# Shaping a minibinder against a bacterial major royal jelly family protein

The binder covers a stretch of strands and adjoining loops on a bacterial protein of the major royal jelly family, a surface where charged side chains lie among hydrophobic ones. All structures and effects on binding here are computational calls from a predicted model of the interface, not measurements.

Target sequence: MVRPAGGEPTYYETGSDGIALSADGTRLYYCPLSSRRLHSVSTDALADPDATDAEVAATVEDLGFKPMADGLESDDKGRLYGGDLEHNTIWRRSPNGTYRTLAQGRDLLWVDTLSVASDRHLYAIANQLNRLSPFHEGKDLRRKPYLLVRLPIDAGPVRLV

Starting binder, 94 residues: MSELDFLLQDIADDPDVSDLSDPSPDPVYVIYTDPNGKEYRKRFPLIEIIRENPTPEEQAAAREDNRQELIEFMRAQAAALGWTVRILGDRDRR

The binder's first helix lies along target residues 98–101, its third strand pairs with target L148 and R150, and its second helix covers target residues 104–106. Each design is built on and compared with the template, the best binder so far.

## Q9L, S18E and E48T

Binder Q9 rests on target T98 and Y99, and S18 grazes target D154. Binder E48 pairs backbones with target R150 and forms a salt bridge to it.

The calculation strongly disfavors this design, and no reliable pose emerges. Threonine cannot keep the salt bridge, which may contribute.

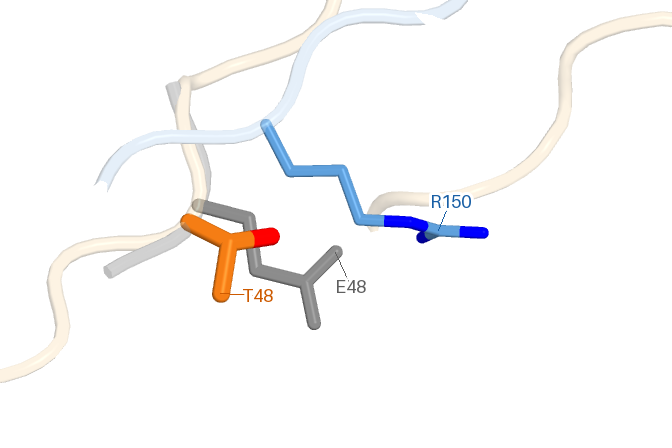
E48T beside target R150, with the old side chain gray, the new one orange and target residues blue. The close-ups each come from a single predicted structure, whose polar contacts are dashed; a bond that most other predictions lack is treated as absent in the text.

## A12Y, S21H, P45L and E69V

Binder A12 hydrogen-bonds through its backbone to target R100, while S21 brushes target D154 and P45 skirts L102, L151 and P152. Binder E69 lies on target G105 and R106, salt-bridging the arginine.

Predicted binding is far worse, and the binder cannot be placed with confidence. Losing the charge pair is one possible cause among four replacements.

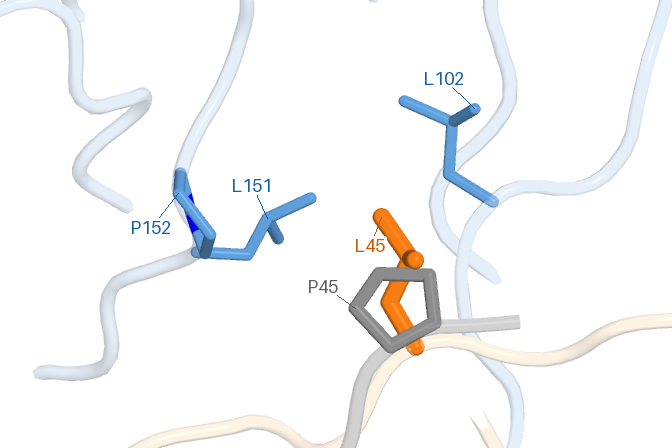
P45L with target L102, L151 and P152.

## M1I and F6H

Binder M1 just reaches target F65, and F6 sits against target P67 and Y99.

The modelled interaction gets much weaker, leaving no trustworthy pose. Histidine may be too polar for that patch, though M1I comes with it.

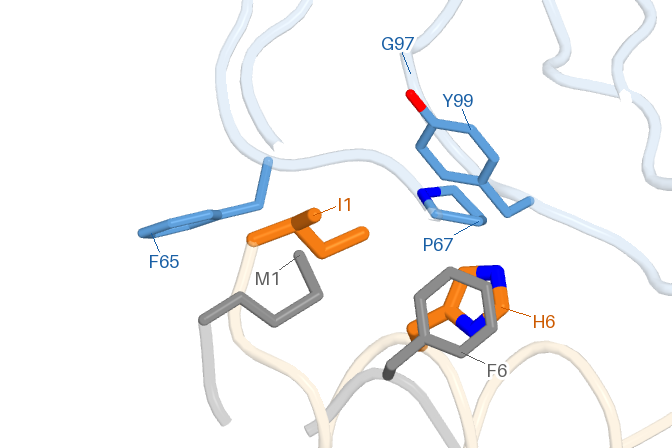
F6H and M1I with target F65, P67, G97 and Y99.

## E48R and L70A

Binder E48 is the partner of target R150, and L70 lightly contacts target Q104.

The pair is predicted to impair binding severely, and the pose is uncertain. Arginine would face another positive charge, so repulsion is a reasonable suspect.

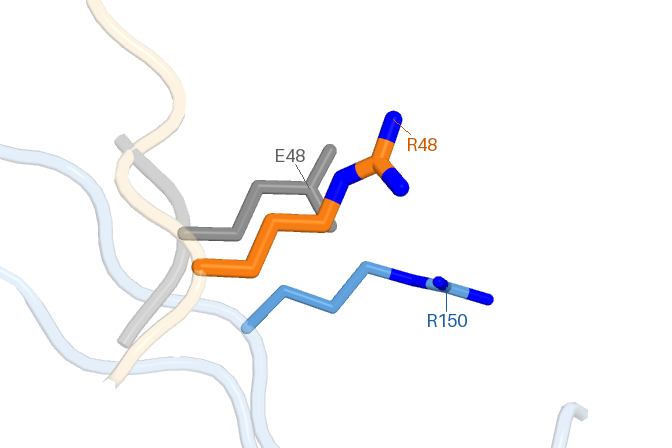
E48R with target R150.

## E3P, D16Y and F73M

Binder E3 lies near the similarly charged target E86. D16 bonds to target R79 and S94, and F73 leans on target T89 and Q104.

This design is predicted to bind far worse. With no dependable pose, the loss cannot be assigned to the missing salt bridge, the missing ring or the proline.

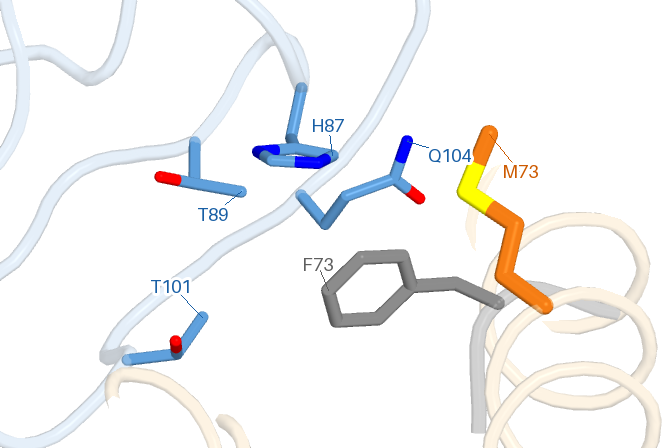
F73M, laid onto the earlier design's pose, with target H87, T89, T101 and Q104.

## P23H, K42P and I47M

Binder P23 touches target P152, K42 sits near the positive target R100, and I47 contacts target L108.

The calculation disfavors the combination. H23 keeps its contact and M47 adds target V149, but binder Q9 loses its hydrogen bond to Y99. Proline removes a like charge, yet may distort the binder's second strand.

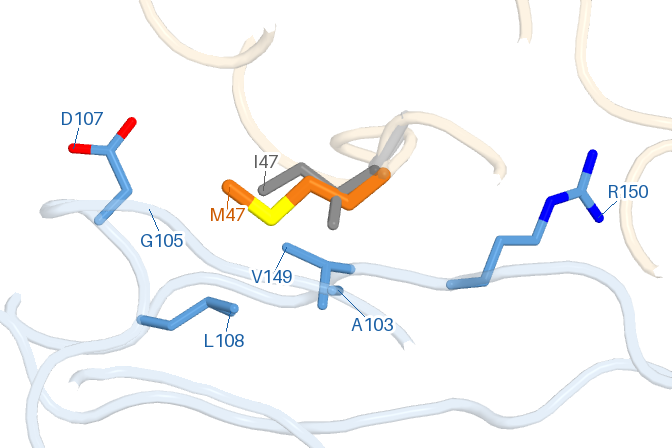
I47M with target A103, G105, D107, L108, V149 and R150.

## D16E and S18D

Both positions lie in a binder loop, where D16 engages target R79 and S94 and S18 is on the fringe of target D154.

Predicted binding improves, and this becomes the template. Neither new residue holds a steady target contact, so the contacts do not explain the gain.

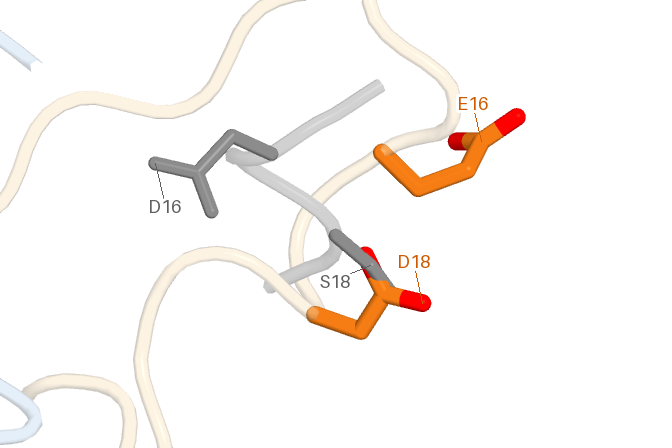
D16E and S18D, with the old binder laid onto the new pose and no target residue close enough to draw.

## D19Q, L20F and D65N

Binder D19 and L20 have no lasting partners, while D65 now salt-bridges target R106.

The modelled interaction weakens. F20 reaches target D154, but N65 loses contact. An aromatic ring against a carboxylate is probably poor compensation for a charge pair.

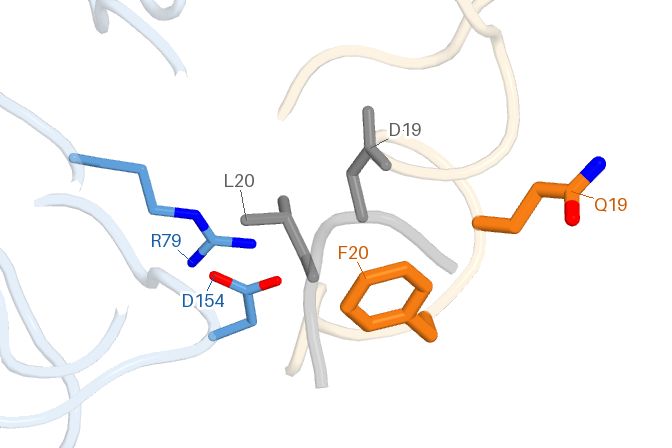
L20F and D19Q with target R79 and D154, the old binder laid onto the new pose.

## R43I and M74A

Neither binder residue, R43 in the second strand or M74 in the second helix, consistently touches the target.

Predicted binding is essentially unchanged, and the template stays. The new side chains also remain clear of the target, which likely explains the indifference.

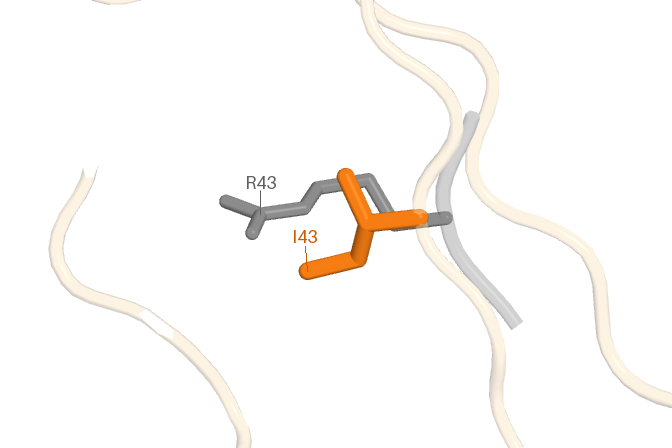
R43I, with no target residue near enough to draw.

## L7A, E52P and M74A

Binder L7 in the first helix, E52 just beyond the third strand, and M74 all lack stable target contacts.

The calculation favors this design, and all three replacements enter the template. P52 rests on target K144 and may stiffen the strand's exit. Binder E16 and D18 now engage target R100, and F6 moves to target H87. No replacement is isolated, though M74A made little difference alongside R43I.

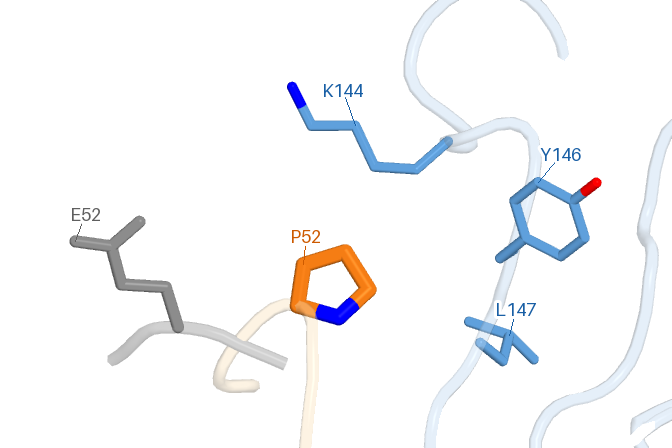
E52P with target K144, Y146 and L147, the old binder laid onto the new pose.

## K42M and E48L

Binder K42 still neighbors target R100, and E48 still pairs with target R150.

Binding is predicted to be much worse, with no convincing pose. Any relief from removing the lysine's charge may be outweighed by losing the glutamate's salt bridge.

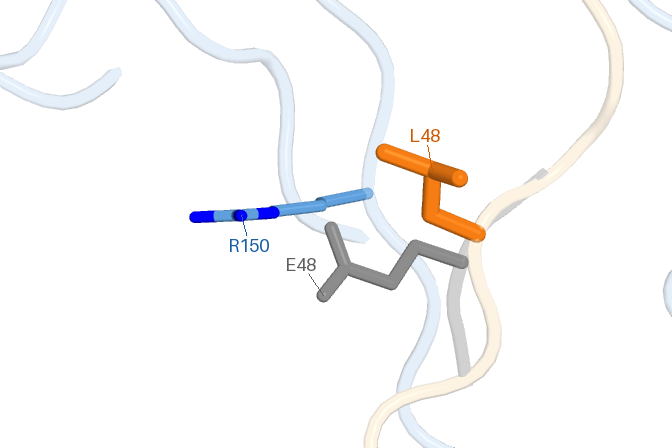
E48L with target R150.

## F6D, P52E and A62M

Binder F6 lies on target H87, P52 on target K144, and A62 at the margin of target D107.

The modelled interaction weakens sharply. The restored E52 salt-bridges K144, but D6 and M62 make no steady contact, and binder E16 and D18 let go of R100. As with F6H, a polar side chain may serve poorly in place of the phenyl ring.

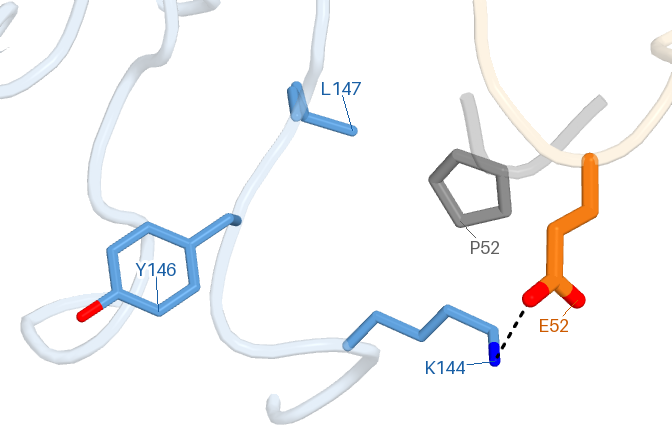
P52E with target K144, Y146 and L147.

## K42N, E48D and E69W

Binder K42 is close to target R100, E48 holds target R150, and E69 covers target G105 and R106.

These replacements are heavily disfavored by the calculation. N42 only grazes R100, and W69 spreads onto target N88 and Q104 but loses the hydrogen bond to R106's backbone. D48 keeps the backbone pairing without the salt bridge or packing, suggesting that reach matters as well as charge.

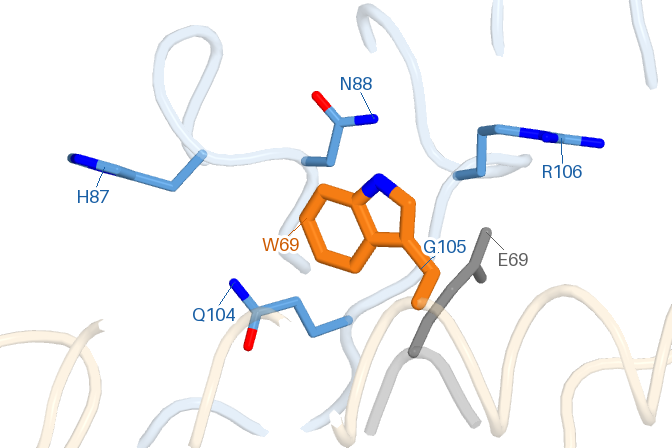
E69W with target H87, N88, Q104, G105 and R106.

## D14N, F44H and N66S

Binder D14 now salt-bridges target R100, F44 rests on target T101, and N66 hydrogen-bonds to the backbone of target Q104.

Predicted binding falls steeply. The pose shifts and all three positions lose contact, plausibly because charge, hydrophobic surface and reach are reduced together.

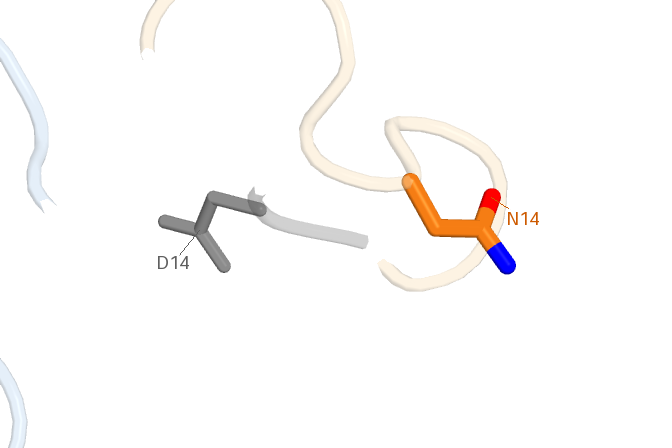
D14N, with the old binder laid onto the new pose and no target residue in drawing range.

## Q9K, P27A, K42R and I47L

Binder Q9 now only brushes target Y99, and P27 has no steady partner. K42 is near target R100, and I47 nestles against target A103, L108 and V149.

The design is predicted to bind better and becomes the template. The pose shifts, returning binder F6 to target P67 and Y99. K9 and A27 have no lasting contacts, L47 keeps L108, and R42 lies against R100. Arginines can stack despite their shared charge, which may help, but the credit belongs to the set.

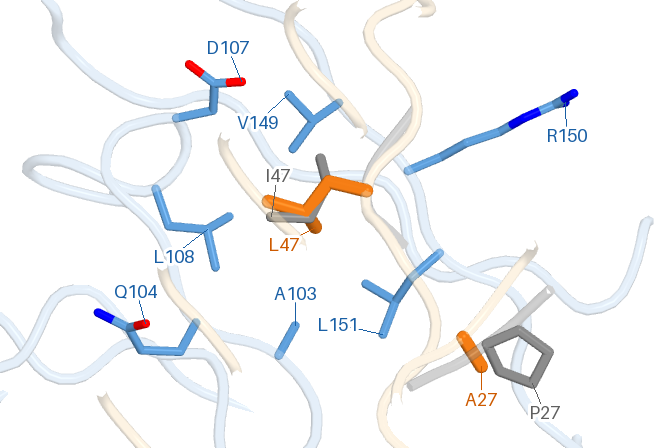
I47L and P27A with target A103, Q104, D107, L108, V149, R150 and L151.

## E3L and E58S

Binder E3 now touches target F65, whereas E58 in the second helix has no regular partner.

The modelled interaction holds about level, so neither replacement is kept. L3 and S58 make no steady contact, and F6 swings back to H87, suggesting that this end of the binder has alternative seats.

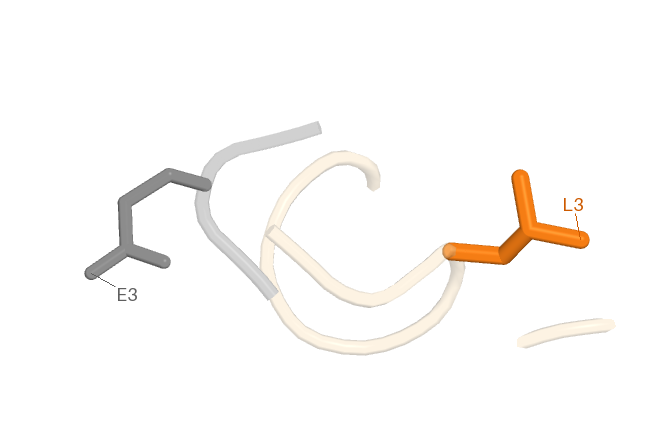
E3L, with the old binder laid onto the new pose and no target residue close enough to show.

## What this target wants

The best design carries L7A, Q9K, D16E, S18D, P27A, K42R, I47L, E52P and M74A. It has a confidently modelled interface and is predicted to bind far better than the start.

Final binder: MSELDFALKDIADDPEVDDLSDPSPDAVYVIYTDPNGKEYRRRFPLLEIIRPNPTPEEQAAAREDNRQELIEFARAQAAALGWTVRILGDRDRR

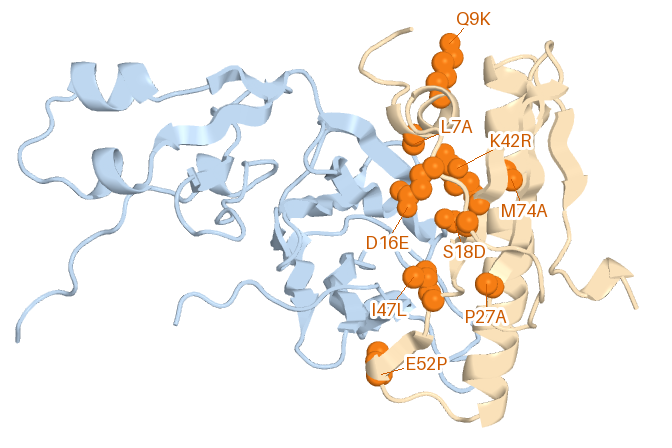
The final complex, with the target pale blue, the binder pale orange and side chains that differ from the start as orange spheres.

The predictions favor acidic side chains facing the target's arginines: binder E48 at R150, E69 at R106, and D14, E16 and D18 around R100. Binder residues 48, 50 and 51 pair backbones with the target's R150 and L148, while D10 and N66 hydrogen-bond to target T101 and Q104.

They also favor hydrophobic packing, with binder F6 on target F65, P67 and Y99, F44 and F73 around T101, L47 on L108, I50 on L148, and P52 on K144.

Designs that shorten, neutralize or reverse E48, make E69 hydrophobic, or put polar residues at 6 or 44 all fare much worse in the calculation. Those replacements always come with others, so avoiding them is an inference from the pattern.